Substitutions in a minibinder against a bacterial response regulator

The target is a response regulator transcription factor from Methylophilaceae.

Target sequence: MNVLLIEDSALIRNVINESLEECTDISISTYAETQHHAIELLKLEQFDMLLVDIELSQGNGFEVIKFAQSAEYLFSPPVIIILTNNASSYYRLMAKQLGVNFFFDKSMDFDLAIETITNVAFKFTHPH

Starting binder: MTILEQRKAAREAYVAALEDKLASGDYGSEEGKRQAEHQLKGSHASLKINTVLVMEEEARRAAQ

Folding the sequences together gives this model.
């Protein structure tokens, strides 16, 4: 399972990578720090999963998700998982309206997010 | 104390409780031990995240 990590903190990216290093079903080969860079990567290759932080150094993660769901996106739709500092009820509603099934607060839900990511990847590689 | 600092402190307390459980053998079975070890690994990763979030908030405040 090929994953695009959209996260502007190198320290956070390192913890995510460490937390998933034993999961053989996942490869986080590529990351983006900005909305613009994430969208350019989505134009160039297919990803099986997006790990999306809403608040980015440039732009926001909802715009990346909207692009991945738009007619301009030419690959098979990825599984979208939001992992963000800002888990307001407003952002949860916006995620639900976009049909995003997985929304996690970094400060409260990180262990559950990692467990969910690994379970989704396992089901992706073992459909039976 | 900020919200992020409160969450970090709560995670620290939870990690300490899991460490005490494992050290004392208070898990009832080998399956209980594996479950506690799994929970501890996840809680350590969460504590790293909480620590980074507190550090980044402090850095933003110091830059103001």
């Amino acid at each position: 399972m090929n994953v695009l990590l959209i996260e502007d903190s190198a320290l956070i990216r390192n913890v995510i990578n460490e937390s998933l290093e034993e999961c053989t079903d996942i490869s986080i080969s590529t990351y983006a720090e900005t909305q613009h860079h994430a969208i350019e990567l989505l134009k160039l290759e297919q990803f099986d999963m997006l790990l999306v932080d809403i608040e980015l150094s440039q732009g926001n993660g909802f715009e990346v998700i909207k692009f991945a769901q738009s007619a301009e996106y030419l690959f098979s739709p990825p599984v979208i998982i939001i992992l963000t500092n800002n888990a307001s009820s407003y952002y949860r509603l916006m995620a639900k309206q976009l049909g995003v099934n997985f929304f996690f607060d970094k400060s409260m839900d990180f262990d559950l997010a990692i467990e969910t990511i690994t379970n989704v990847a396992f089901k992706f590689t073992h459909p039976h | 104390m900020t919200i992020l600092e409160q969450r970090k402190a709560a995670r620290e307390a939870y990690v300490a409780a899991l460490e005490d459980k494992l050290a004392s053998g208070d898990y009832g079975s080998e399956e209980g031990k594996r479950q506690a070890e799994h929970q501890l690994k996840g809680s350590h990763a969460s504590l790293k995240i909480n620590t980074v979030l507190v550090m980044e908030e402090e850095a933003r405040r110091a830059a103001q």

Every structure and effect here is computed rather than measured, and comes from comparing predicted interfaces.

Our first candidate is L53W, in the binder's second helix, and computed binding goes down sharply. Leucine rests against the target's loop residues K106 and S107, whereas with tryptophan the complex cannot be placed reliably. The ring may be too bulky here.

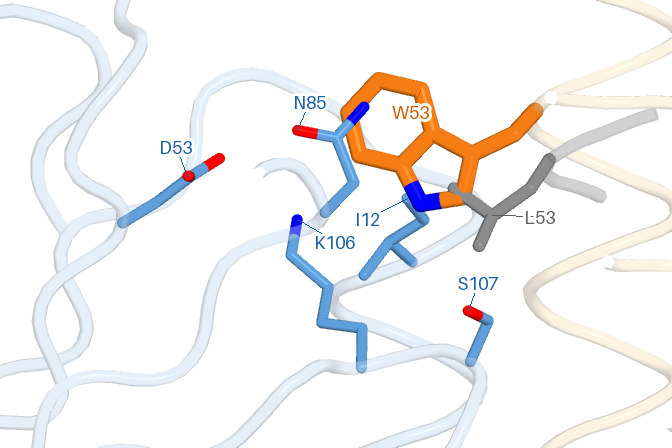
L53W near target K106 and S107, with the old side chain gray, the new one orange and target residues blue. The close-ups each come from a single predicted structure, whose polar contacts are dashed; a bond that most other predictions lack is treated as absent in the text.

Next come L4D and R7Y in the first helix, with E56Y in the second. Computed binding goes down. Binder L4 hardly reaches the target, but R7 forms a salt bridge with target D105, hydrogen-bonds to S107 and leans on M108, and tyrosine keeps none of this. Y56 trades a hydrogen bond to target S9 for one to D8. Losing the arginine is a plausible cause, though it is not tested alone.

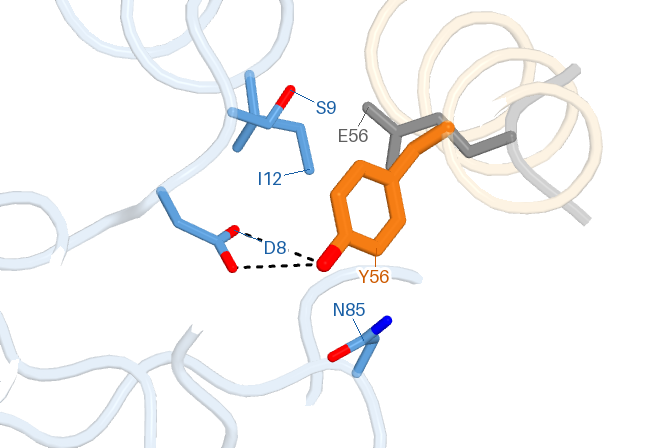
E56Y with target D8, S9 and I12.

With S46Q, in the second helix, computed binding goes up. Serine hydrogen-bonds only to the backbone of target D111. Glutamine reaches the backbone of K106, S107, F110 and D111, and lies against F110. Its longer side chain ends in an amide that both donates and accepts hydrogen bonds, which likely suits this loop. Binder H38 also gains a hydrogen bond to target E115. This becomes the running best.

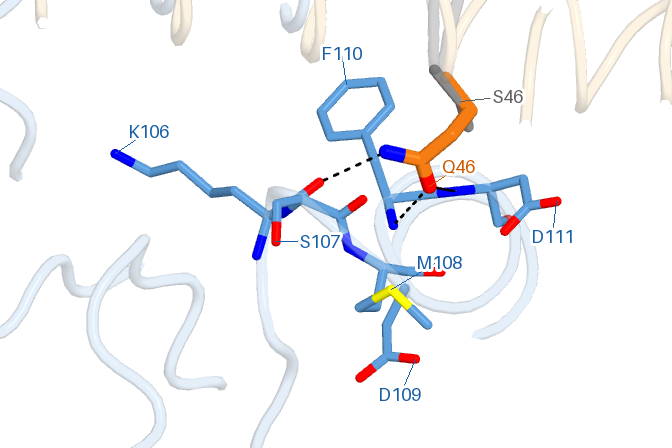
S46Q beside target residues K106 through D111.

Combining H44L, Q46T and E58R leaves computed binding about level. Binder positions 44 and 58 make no lasting contact before or after. Threonine keeps the contact with target F110 and the bond to the D111 backbone, but gives up the other backbone bonds. The contacts don't explain why that costs so little. We keep the running best.

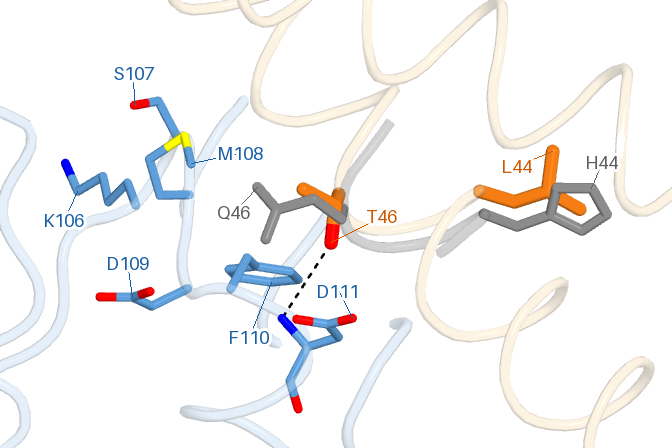
Q46T and H44L, with target K106 through D111.

For R7Q with K48E, computed binding goes down. Glutamine still reaches target S107 and M108 but cannot form the salt bridge to D105. On the second helix, K48 pairs with target E18, and glutamate puts a like charge there instead. Either could be responsible, since both remove a positive charge facing an acid.

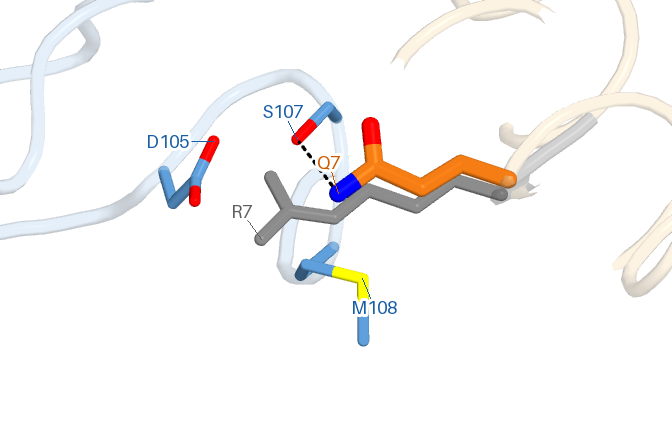
R7Q with target D105, S107 and M108.

Now take A45V and N50L, both in the second helix. Computed binding goes up. Valine extends alanine's contact with target F110 to D111, while leucine replaces a hydrogen bond to the S107 backbone with close packing on that residue. Added nonpolar contact may outweigh both that bond and the lost salt bridge from binder K41 to target E22. The pair joins the running best.

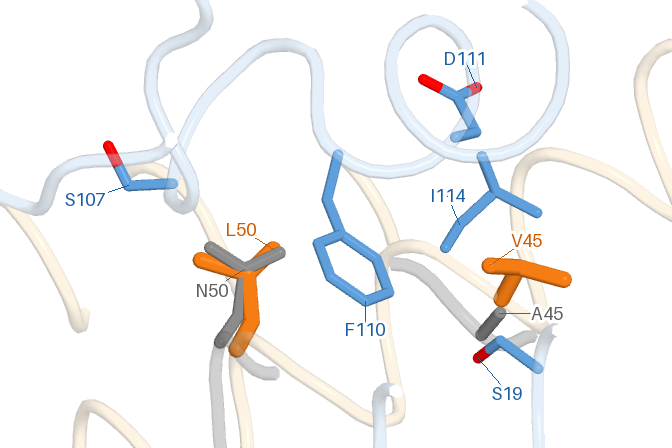
A45V and N50L with target S107, F110 and D111.

L53Q alone sends computed binding steeply down. Leucine's fit against target K106 and S107 gives way to a complex with no dependable arrangement. In this background, the nonpolar side chain seems to matter.

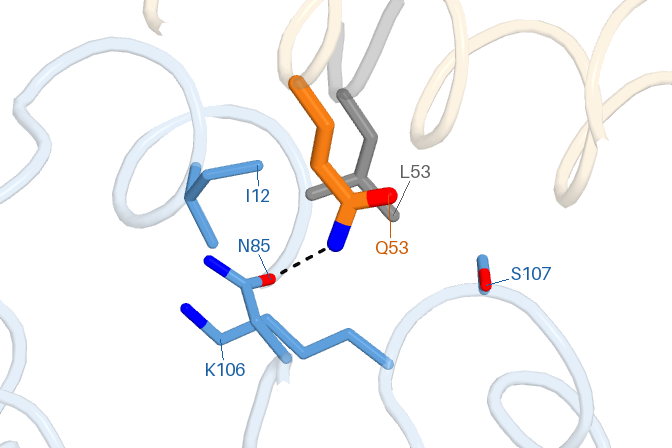
L53Q near target N85, K106 and S107.

The next candidate carries S43E, V45I and L53R, and computed binding goes down a long way. No trustworthy placement emerges. Binder S43 sits at the fringe of target D111, so glutamate could be repelled there, and arginine at 53 would bring positive charge toward target K106. Neither idea is separated from the extra bulk at 45.

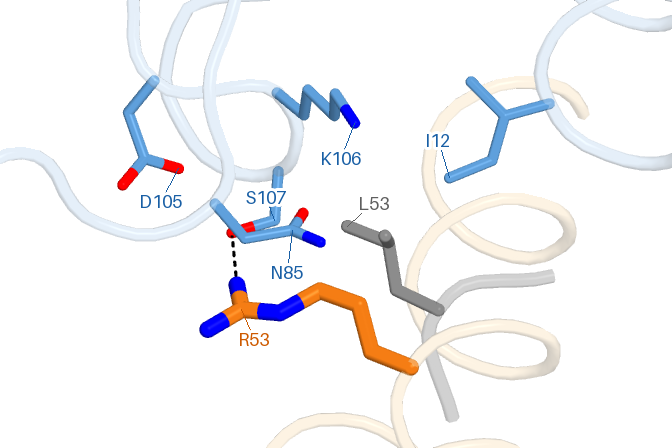
L53R near target D105, K106 and S107.

Pairing R11V with V52N also takes computed binding far down. In the running best, first-helix R11 forms a salt bridge with target D111, and second-helix V52 nestles against target L11 and V15. The variant has no settled binding mode, perhaps because it removes a charge pair and puts a polar group on a hydrophobic patch.

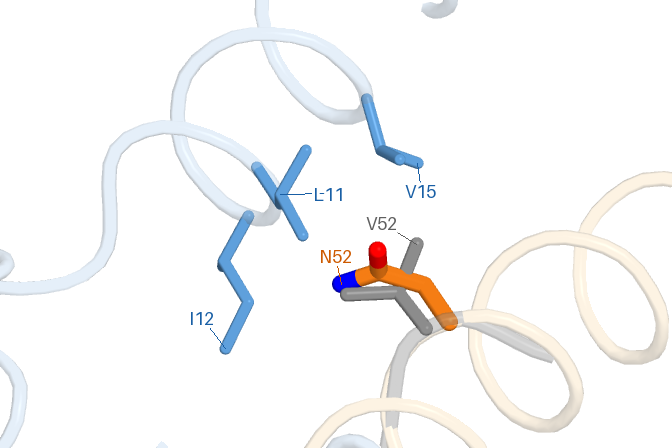
V52N laid onto the earlier design's pose, with target L11, I12 and V15.

With V45R, computed binding hardly moves. Arginine retains the contacts with target F110 and D111 and stretches to S19 and I114. The bridge from binder K41 to target E22 returns, while that from binder R11 to target D111 disappears. These changes may cancel, and valine stays.

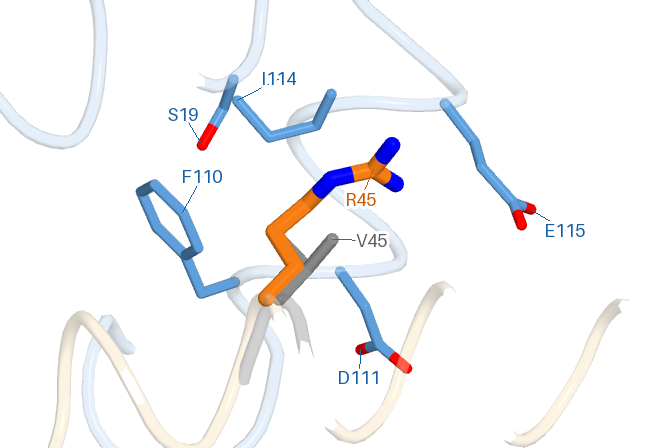
V45R with target S19, F110, D111 and I114.

Computed binding goes down for H38K with E56T, both in the second helix. Histidine hydrogen-bonds to target E115, which lysine only grazes despite its opposite charge. The shorter threonine loses glutamate's bond to target S9 and its contact with I12. Either loss could contribute.

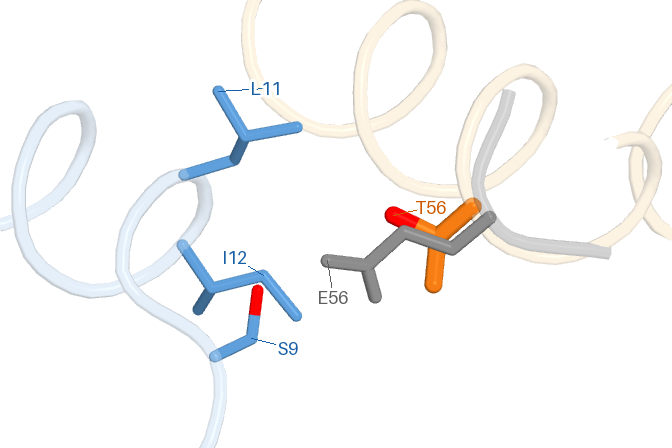
E56T with target S9, L11 and I12.

K48E returns alongside V52P, and computed binding goes down heavily. The prediction cannot settle on a complex. Binder K48 by now only skims target V15 and E18, whereas V52 sits against L11 and V15. Proline probably disrupts the helix there, and glutamate may add repulsion from E18.

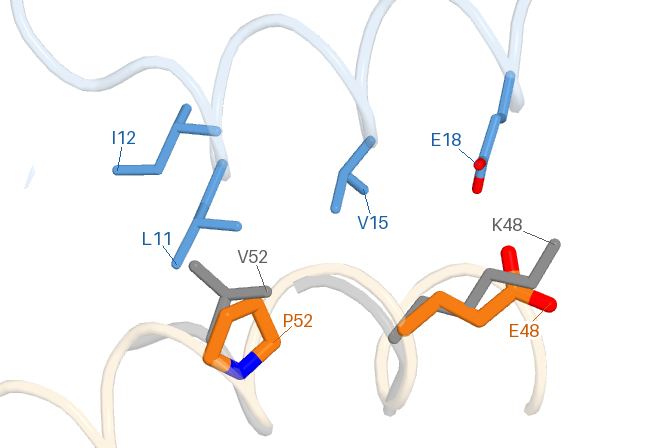
V52P and K48E laid onto the earlier design's pose, with target L11, I12, V15 and E18.

L50F with E56Q brings computed binding down by a large margin. Locally, little changes: phenylalanine still meets target S107, and glutamine keeps the contacts with S9 and I12. Elsewhere, binder R7 loses its bridge to target D105, and binder Q46 its bond to the S107 backbone. The larger ring may disturb the fit along this loop, though the substitutions are not separated.

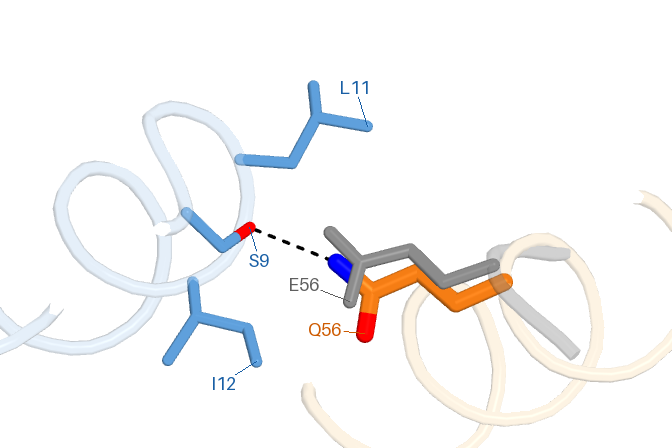
E56Q with target S9, L11 and I12.

Now consider S43G, I49M and L53Q together. Computed binding goes up. Glycine gives up a marginal contact with target D111. Methionine occupies the same site as isoleucine, among target I12, V15, K106 and F110. Q53 maintains the contacts with K106 and S107 and adds a hydrogen bond to N85, and binder K41 regains target E22.

Recall that L53Q alone lowered computed binding sharply, so its effect depends on its companions. Perhaps flexible methionine, a helical turn away, lets the glutamine settle, but glycine could matter too. All three enter the running best.

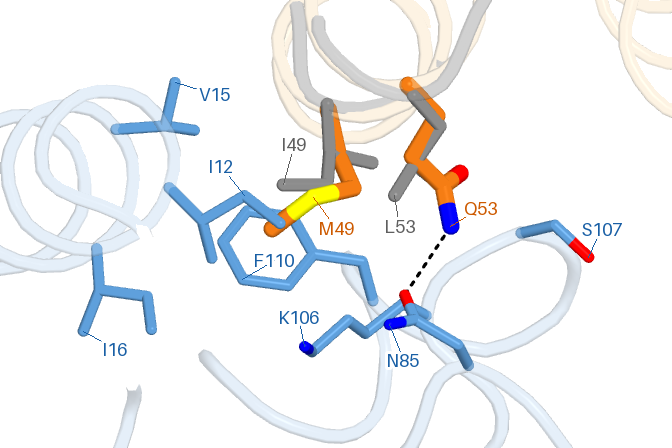
I49M and L53Q with target I12, V15, N85, K106, S107 and F110.

Under Q46H, computed binding goes down markedly. Histidine bonds to the backbone of target S107 but loses the bonds to K106, F110 and D111, along with the packing on F110. Binder R11 also loses its bridge to D111. Since threonine was tolerated in an earlier combination, the ring's shape or the loss of F110 and the D111 backbone may matter more than the extent of hydrogen bonding.

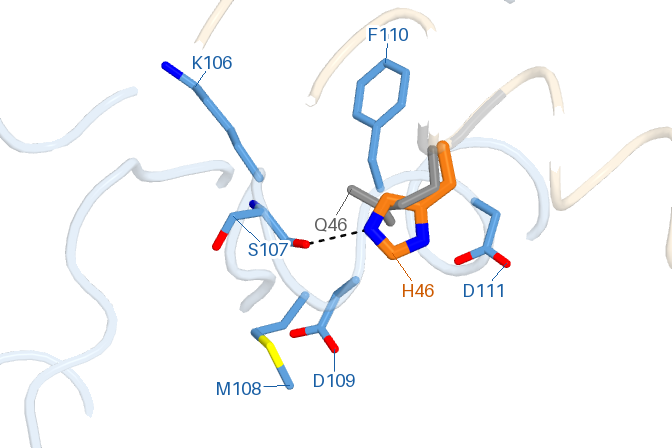
Q46H beside target K106 through D111.

K48R leaves computed binding essentially unchanged. Where lysine just brushes target V15, arginine lies against it and forms a salt bridge with E18. A bridge at the rim may add little because water competes for both charges. Lysine stays.

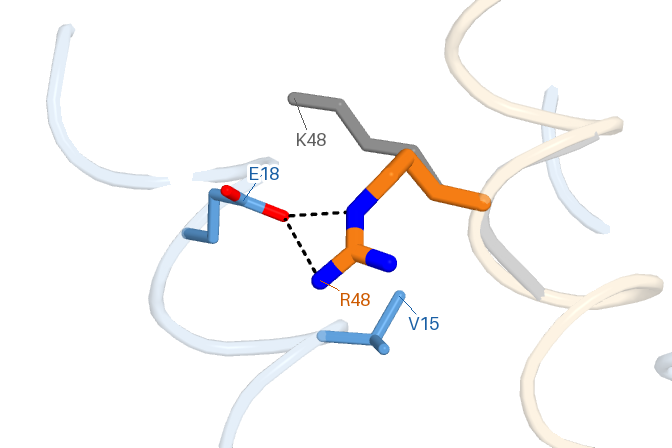
K48R with target V15 and E18.

With Q53S and E56Q, computed binding goes down. Serine keeps the hydrogen bond to target N85 but no longer reaches K106 and S107. Q56 has only glancing contacts in place of glutamate's hold on S9 and I12. The bond to N85 apparently cannot make up for these losses.

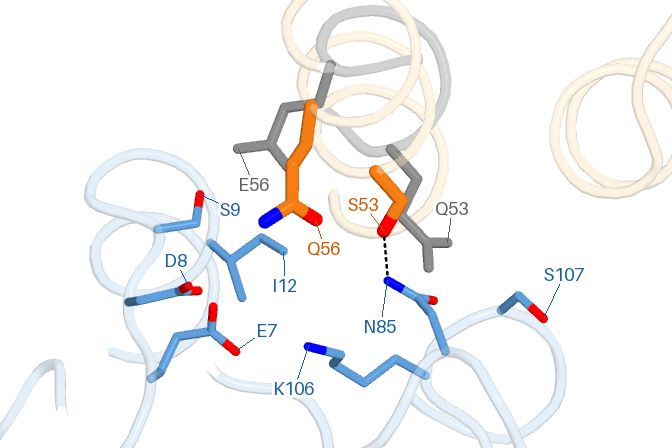
E56Q and Q53S with target S9, I12, N85, K106 and S107.

The best design overall carries S43G, A45V, S46Q, I49M, N50L and L53Q. Its computed binding is far above that of the start, and its interface is predicted with confidence.

Final binder: MTILEQRKAAREAYVAALEDKLASGDYGSEEGKRQAEHQLKGGHVQLKMLTVQVMEEEARRAAQ

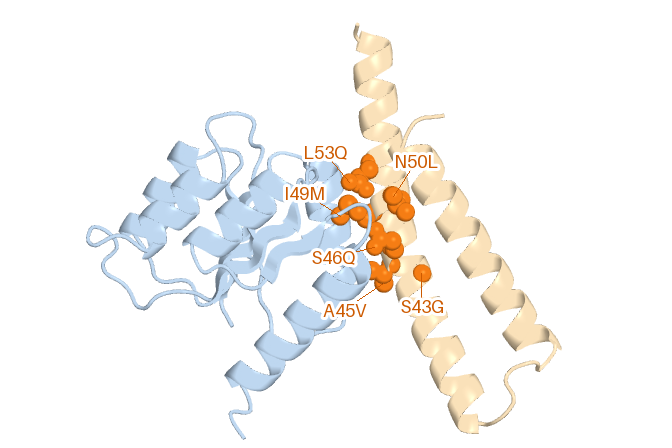
The final complex, with the target pale blue, the binder pale orange and side chains that differ from the start as orange spheres.

So what does this target want? The predictions favor a helix that lays nonpolar side chains on target L11, I12, V15 and F110, here the binder's V45, M49 and V52, with L50 against S107. They favor glutamine at binder 46 to engage the backbone from target K106 to D111. At binder 53 they favor leucine, or glutamine reaching target N85 when accompanied by G43 and M49. Around this core, they favor keeping binder R7 and R11 opposite target D105 and D111, H38 near E115, and E56 at S9.

The predictions argue against tryptophan at 53 and histidine at 46. Less certainly, because these came in combinations, they argue against phenylalanine at 50, asparagine or proline at 52, and acidic residues facing target E18 or D111. Extra contacts from arginine at 45 or 48 bring no clear predicted gain.